# Mutational analysis of a nanobody designed against a LytR/CpsA/Psr domain protein

The target was a LytR/CpsA/Psr regulator C-terminal domain-containing protein from an unclassified Pseudonocardia.

Target sequence: MQVVNASSRSGLAGEVSETLNSLGFDVGEPESADQPTTETVIRFSPDQAAAAEVLRATVPSASEVPDPGSTNVLQLVLGQSFDDVVRAPSEPIALAAPTTEASAEPAVTCT

Starting nanobody, numbered sequentially rather than by an antibody scheme: QVQLVESGGGSVQPGESLRLSCQASGRGFDRYILAWYRQAPGKQRELVARIGIIGLLLYGDSAWGRFTISRDNTRNTVYLQMTSLNVEDTAVYYCNGREWDPDNYKFLDEYWGRGTQVTVSS

Predicted complex (target, then binder):
């Protein structure tokens, strides 16, 4: 997944990415948006809907925004509305263990 | 070396509040990610709350909605405000600090306090 800093706050995406890594998320290099935005959102492709649900529980201020034209997308966009709060799950994120054989695709369409 | 000293533990009744403090000695407090952990008898140590260098907050499930972590870099102190305490909160509470290198995106040294006992009993 990716974290995008769309706030005006330097260093925010770096700390959020480190925090999510510590909780078991596989987070790539943090990115910065060209312009700040107001909304804090979780952008996700249909194949990432289950992971987006877990991420939403972890970042309660975020709203989910589906991206139905994509695959393998999970993105946390930190807008100016981000309240600086992350919640650790009561259960460890066991999904961080790599089950990454290319054929292992969760075609789950739960909503 | 950095030393972390907890204070503010004690005995309280269910539903009461308690404020823990952890004072750091040494330099570079503003580069530390600070946390509170707890360990109840017969349980593994668990994260209660963590506060980052820019103020990012991480709360464990046990703390959610009841505890607040904060820091004061001018006093080299991190706090845990605990409210609505119950008997399950009885534990030794430990202060933790990890020095963060923002230039190389890596942790340096990690430090632990000796702990302070919190007892919640009716």

All structures and effects described here were computed, and none rests on a binding measurement.

## Step 1: I53L

Ile53, in the binder's CDR2, made a backbone hydrogen bond to Glu15 on a target helix. Mutation to leucine left predicted binding essentially unchanged, and the starting design remained the current lead. Leu53 kept the bond, as might be expected of a main-chain interaction.

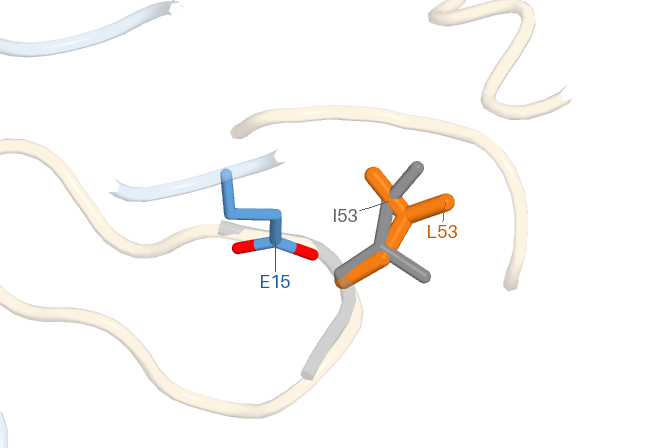
I53L beside target Glu15, with the old side chain in gray, the new one in orange and target residues in blue. Only one of the repeated predictions is pictured each time, with dashes for its possible hydrogen bonds; a bond that most other predictions lack is treated as absent in the text.

## Step 2: R50S and Y59W

In CDR2, Arg50 formed a salt bridge with target Glu18 and a hydrogen bond to Thr19. The binder's Tyr59 lay against target Val85 and shared backbone hydrogen bonds with Val86 and Ala88. The pair produced a large predicted loss and was discarded. Ser50, short and uncharged, made no lasting contact, while Trp59 kept the backbone bonds but left Val85. Either change could have contributed.

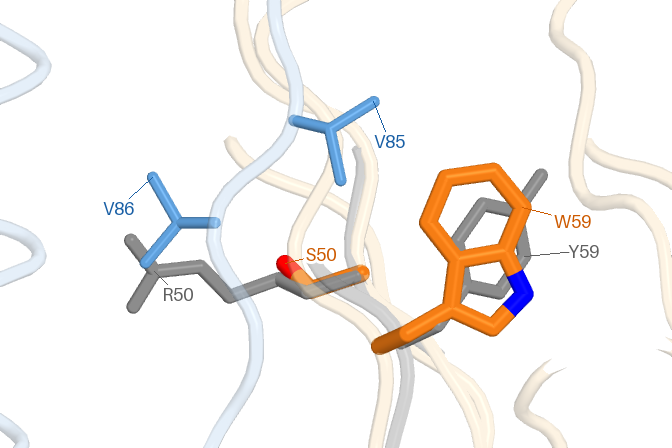
Y59W and R50S, with target Val85 and Val86.

## Step 3: Y105F

Tyr105, in CDR3, had no persistent contact with the target. Removing its hydroxyl was computed to be neutral, and the current lead stood. Phe105 reached target Gly14 and Pro30, and the binder's Leu56 picked up target Val86, but these additions apparently counted for little.

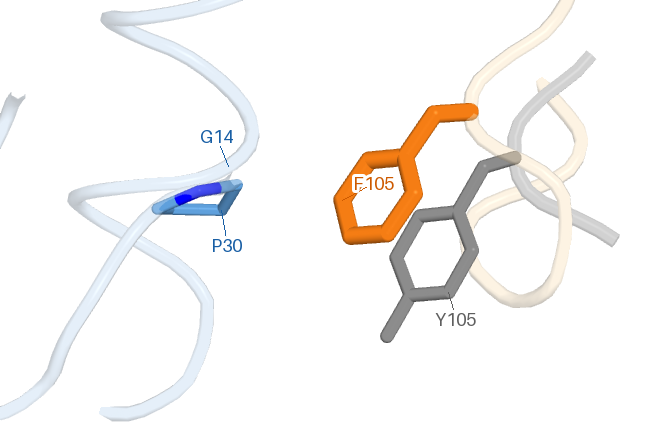
Y105F, with target Gly14 and Pro30.

## Step 4: L56Y and L57T

The CDR2 residue Leu56 sat among target Glu15, Val16, Phe82 and Asp84. Its neighbor Leu57 rested on target Val85 and paired through its backbone with Asp84 and Val86. The double mutation was computed to be strongly unfavorable and was dropped. The complex could not be modelled reliably, so the new contacts were unknown. Tyrosine may have been too bulky for the leucine's site, although threonine could also have been responsible.

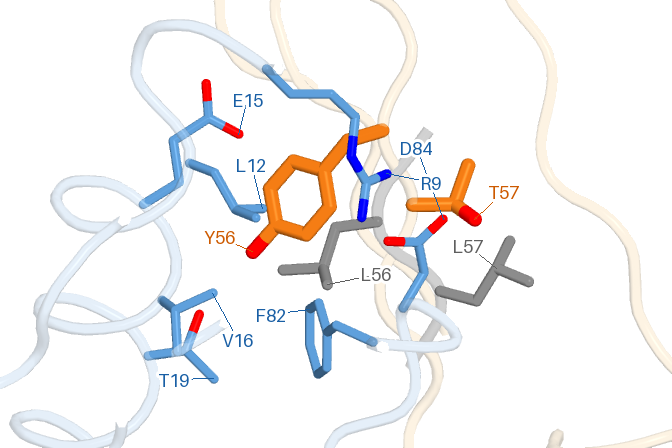
L56Y and L57T, with target Leu12, Glu15, Val16, Phe82 and Asp84 among the residues drawn.

## Step 5: I54L and L57F

Ile54 of CDR2 touched target Leu12 and Glu15, bonding to the latter through its backbone, while Leu57 ran alongside the target strand at Val85. Neither a gain nor a loss was predicted, and the mutations were not kept. Leu54 traded target Leu12 for Gly11, and Phe57 added side-chain contact with Asp84. The binder's Leu56 gained a backbone bond to target Glu15 and contacts with Thr19 and Val86. The existing backbone bonds survived, which probably explained the tolerance.

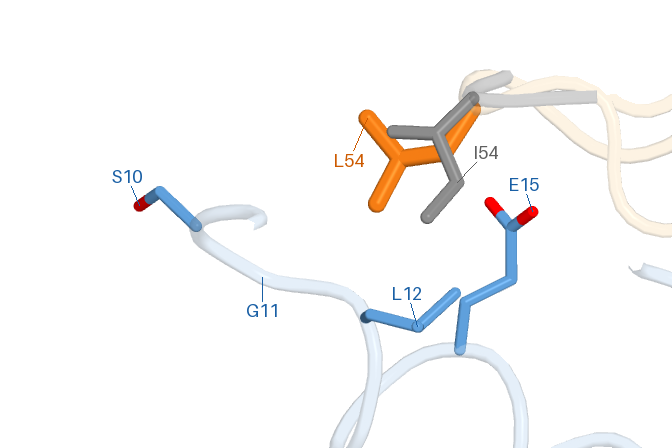
I54L, with target Ser10, Gly11, Leu12 and Glu15.

## Step 6: I53V and Y59S

Both mutations shortened CDR2 side chains: Ile53, bonded through its backbone to target Glu15, and Tyr59, which covered target Val85. A predicted loss followed, leaving the current lead in place. Both positions retained their backbone bonds, but Ser59 no longer reached Val85. Losing that hydrophobic contact was the likelier cause, though neither mutation was tested alone.

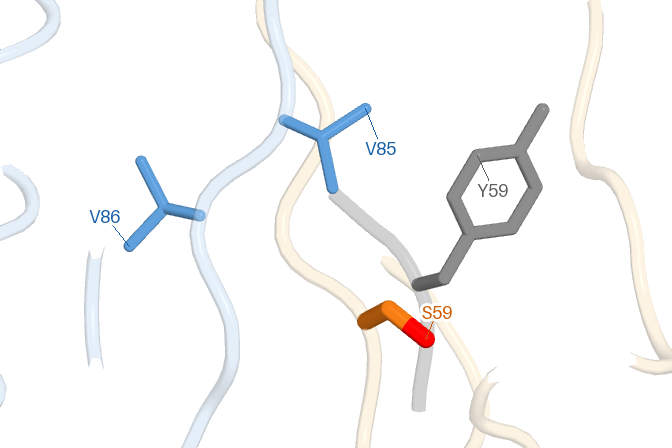
Y59S, with target Val85 and Val86.

## Step 7: Y105F and F107H

In CDR3, Tyr105 had no settled partner and Phe107 leaned on target Glu18. This combination gave a predicted gain and became the current lead. His107 stayed against Glu18 and added a hydrogen bond to it, while Phe105 met target Ser17 and Glu18. The binder's Leu56 also gained the contacts seen in step 5. Because Y105F alone had been neutral, the gain probably came from F107H, possibly helped by Phe105. Histidine offers a carboxylate a hydrogen-bond donor that phenylalanine lacks.

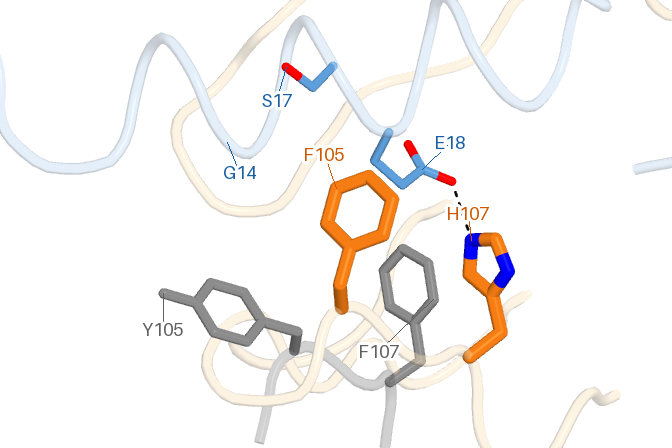
Y105F and F107H, with target Gly14, Ser17 and Glu18.

## Step 8: G52D and L56F

Gly52 of CDR2 only grazed target Glu15. The binder's Leu56 now bonded to that glutamate through its backbone and lay among Glu15, Val16, Thr19, Phe82, Asp84 and Val86. The result was a large predicted loss, and both mutations were set aside. No dependable binding geometry emerged. Aspartate might have been repelled by Glu15, or phenylalanine might have crowded position 56, as suspected for tyrosine.

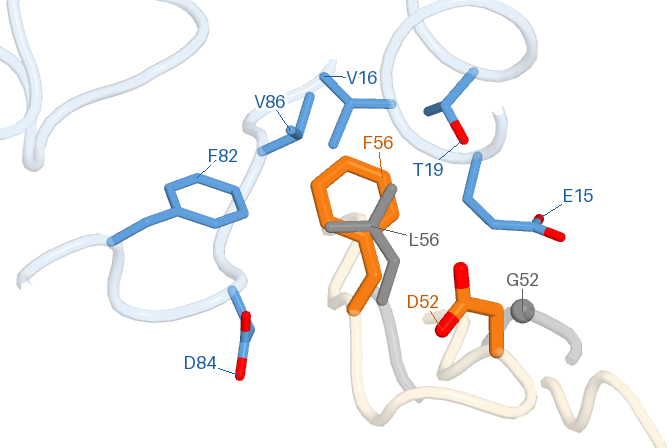
L56F and G52D, with target Glu15, Val16, Thr19, Phe82, Asp84 and Val86.

## Step 9: L56M and Y59P

The binder's Leu56 bridged the target's helix and strand, while Tyr59 touched target Val85 and bonded to the backbone of Val86 and Ala88. Computed to be strongly unfavorable, the pair was not adopted. Met56 preserved the leucine's contacts, but Pro59 lost the backbone bonds and made only marginal contact. Nearby, binder residues Leu57, Leu58 and Asp61 lost contact with target Val85, Val86 and Ser90, respectively. Proline has no amide hydrogen to donate and probably disrupted the strand pairing.

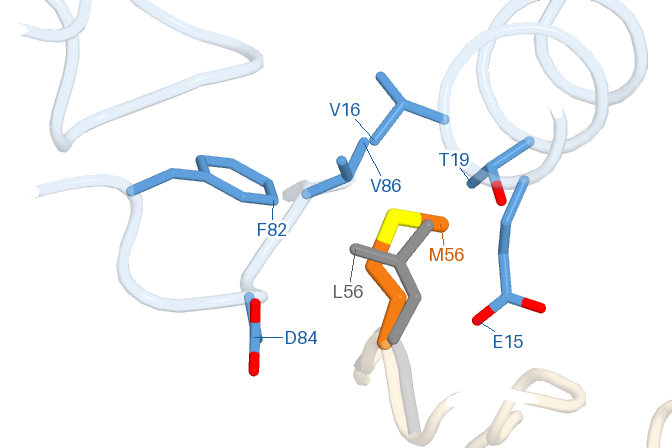
L56M, with target Glu15, Val16, Thr19, Phe82, Asp84 and Val86.

## Step 10: R98Q

Arg98, in CDR3, did not consistently touch the target. Its replacement by glutamine was computed to be favorable and joined the current lead. Gln98 also stayed off the interface, although the hydrogen bond from binder Arg50 shifted from target Thr19 to Ser22. The contacts did not explain the gain, which may have arisen indirectly through the shape of CDR3.

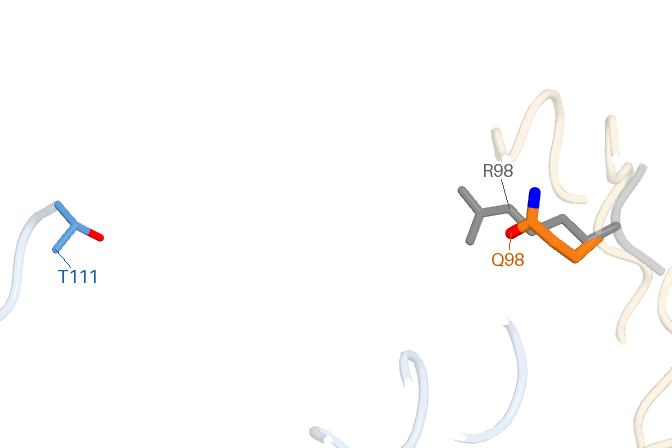
R98Q, with target Thr111.

## Step 11: L58Y

Leu58 of CDR2 lay between Thr19 and Leu23 of the target helix and Val86, Arg87 and Ala88 of the strand region. Tyrosine here caused a large predicted loss, so leucine stayed. Tyr58 touched the same residues, but binder Gly55 lost its backbone bond to target Glu15, and binder Asp61 parted from target Ser90. The larger ring probably fitted poorly and displaced the surrounding chain.

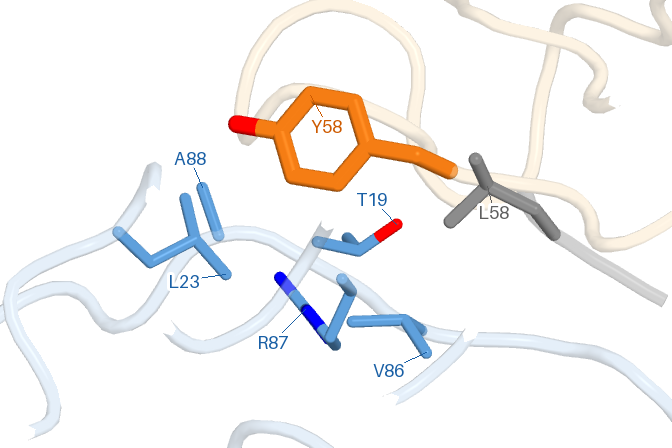
L58Y, with target Thr19, Leu23, Val86, Arg87 and Ala88.

## Step 12: I53L

The binder's Ile53, still bonded through its backbone to target Glu15, was changed to leucine in the current lead. Predicted binding again held about level, and the mutation was not retained. The bond persisted, while Ile33 of CDR1 lost contact with target Glu18 at little apparent cost.

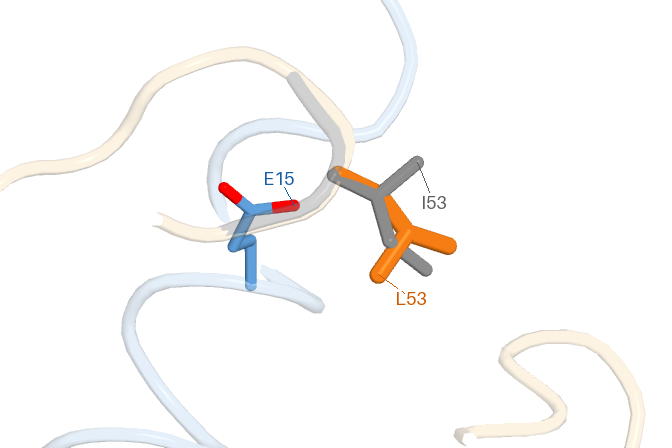
I53L, with target Glu15.

## Step 13: I53Q and L56I

The binder's Ile53 and Leu56 both made backbone bonds to target Glu15, and the leucine side chain extended to Val16, Thr19, Phe82, Asp84 and Val86. Together the mutations yielded a predicted gain and were carried into the current lead. Both bonds remained. Ile56 gained target Leu12 and kept Glu15, Val16 and Asp84, but gave up Thr19, Phe82 and Val86. The branched side chain may have fitted the helix better, or glutamine may have suited a position with no evident hydrophobic partner. Their contributions could not be separated.

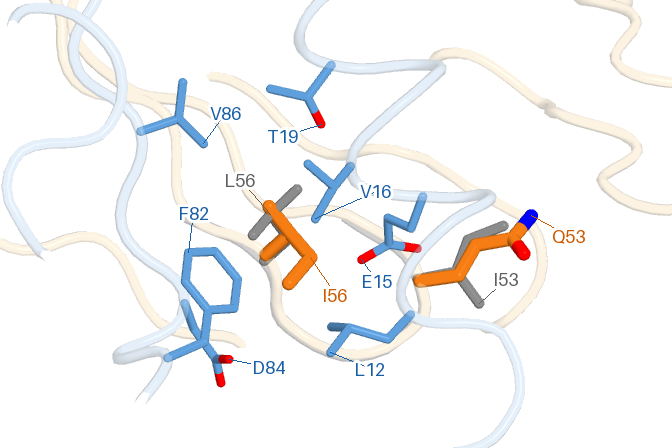
L56I and I53Q, with target Leu12, Glu15, Val16, Thr19, Phe82, Asp84 and Val86.

## Step 14: G52I and W100F

Gly52 of CDR2 lay at the edge of target Glu15, and Trp100 of CDR3 rested against target Glu18. A large predicted loss ruled out this pair. Phe100 still met Glu18 and Ile52 pressed against Glu15, but binder residues Gln53, Gly55 and Ile56 all lost their backbone bonds to Glu15. The added bulk at position 52 probably disturbed this arrangement, though the smaller ring at position 100 may have contributed.

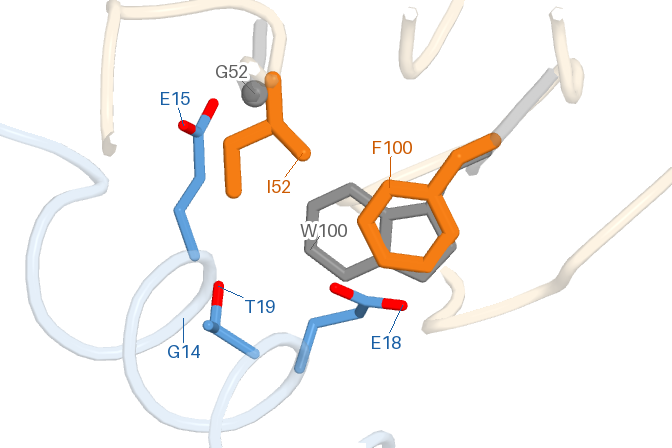
G52I and W100F, with target Gly14, Glu15, Glu18 and Thr19.

## Step 15: R50H

The binder's Arg50 held a salt bridge to target Glu18 and a hydrogen bond to Ser22. Histidine was computed to be unfavorable, and the current lead kept arginine. His50 merely brushed target Glu18, Thr19 and Ser22. Like serine earlier, it presumably lacked the reach and stable positive charge needed for the salt bridge.

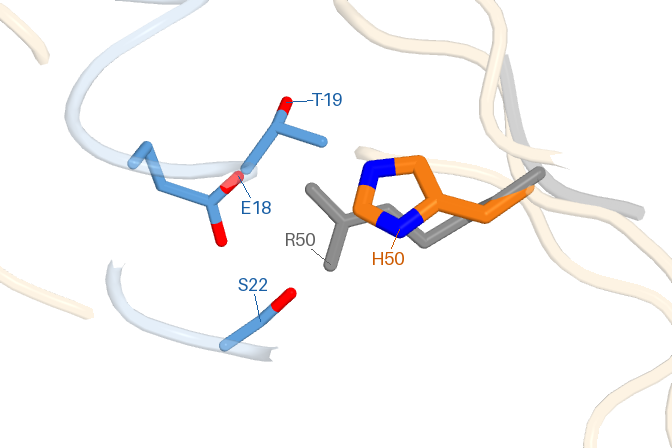
R50H, with target Glu18, Thr19 and Ser22.

## Step 16: G52R and L58I

In CDR2, Gly52 skirted target Glu15, while Leu58 filled the site bounded by target Thr19, Leu23 and Val86 to Ala88. These mutations brought a large predicted loss and were not taken forward. Arg52 formed a salt bridge with Glu15 and touched Glu18, binder Trp100 bonded to Glu15, and binder Asp61 gained contacts with target Pro89 and Ser90. However, Arg50 lost its bonds to Glu18 and Ser22, Gln53 lost its bond to Glu15, and Ile58 retained only Thr19 and Val86. Crowding at position 52, poorer filling at position 58, or both probably outweighed the new interactions.

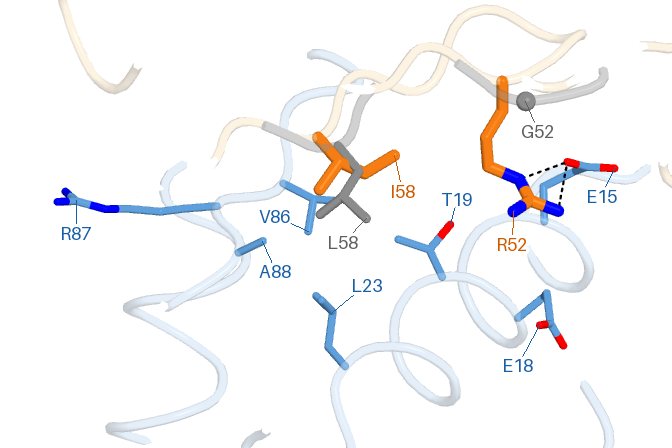
L58I and G52R, with target Glu15, Glu18, Thr19, Leu23, Val86, Arg87 and Ala88.

## The resulting design

The best design was that of step 13, carrying I53Q, L56I, R98Q, Y105F and F107H. It showed a large predicted gain over the start, and its interface was modelled with confidence.

Final sequence: QVQLVESGGGSVQPGESLRLSCQASGRGFDRYILAWYRQAPGKQRELVARIGQIGILLYGDSAWGRFTISRDNTRNTVYLQMTSLNVEDTAVYYCNGQEWDPDNFKHLDEYWGRGTQVTVSS

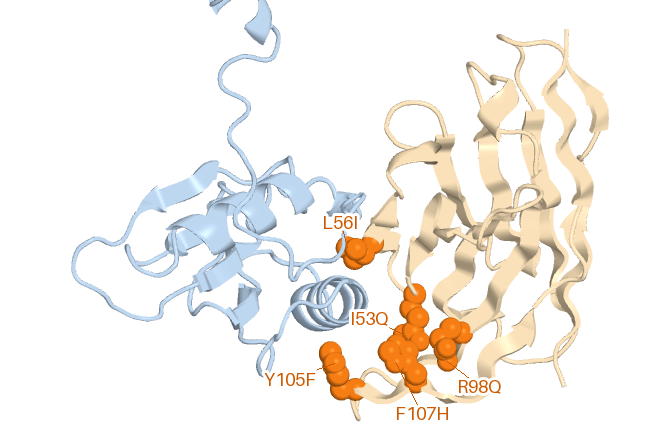
The whole final complex, with the target in pale blue, the binder in pale orange and the side chains that differ from the start as orange spheres.

## What the target wants from a binder

The predictions favored a CDR2 that gripped both the target helix and the neighboring strand. Binder residues 53 to 56 held target Glu15 through their backbone, with Gly52 beside them, while residues 57 and 59 paired with the backbone of target Asp84, Val86 and Ala88. Favored side chains were isoleucine or leucine at 54 and 56, leucine at 58 and tyrosine at 59. Positions 53 and 57 allowed more variety. Framework Asp61 and Trp64 flanked target Arg87, but were not tested.

Around target Glu18, the predictions favored a long cationic side chain at binder position 50 and a hydrogen-bonding histidine at 107, accompanied by Trp100 and Phe105. Away from the interface, glutamine was preferred to arginine at 98.

Single mutations argued against histidine at 50 and tyrosine at 58. Paired mutations suggested, less firmly, avoiding any side chain at 52, aromatic rings at 56 and replacements for Tyr59, especially proline. New contacts were not computed to be favorable when they came at the expense of the Glu15 backbone bonds or the Glu18 salt bridge.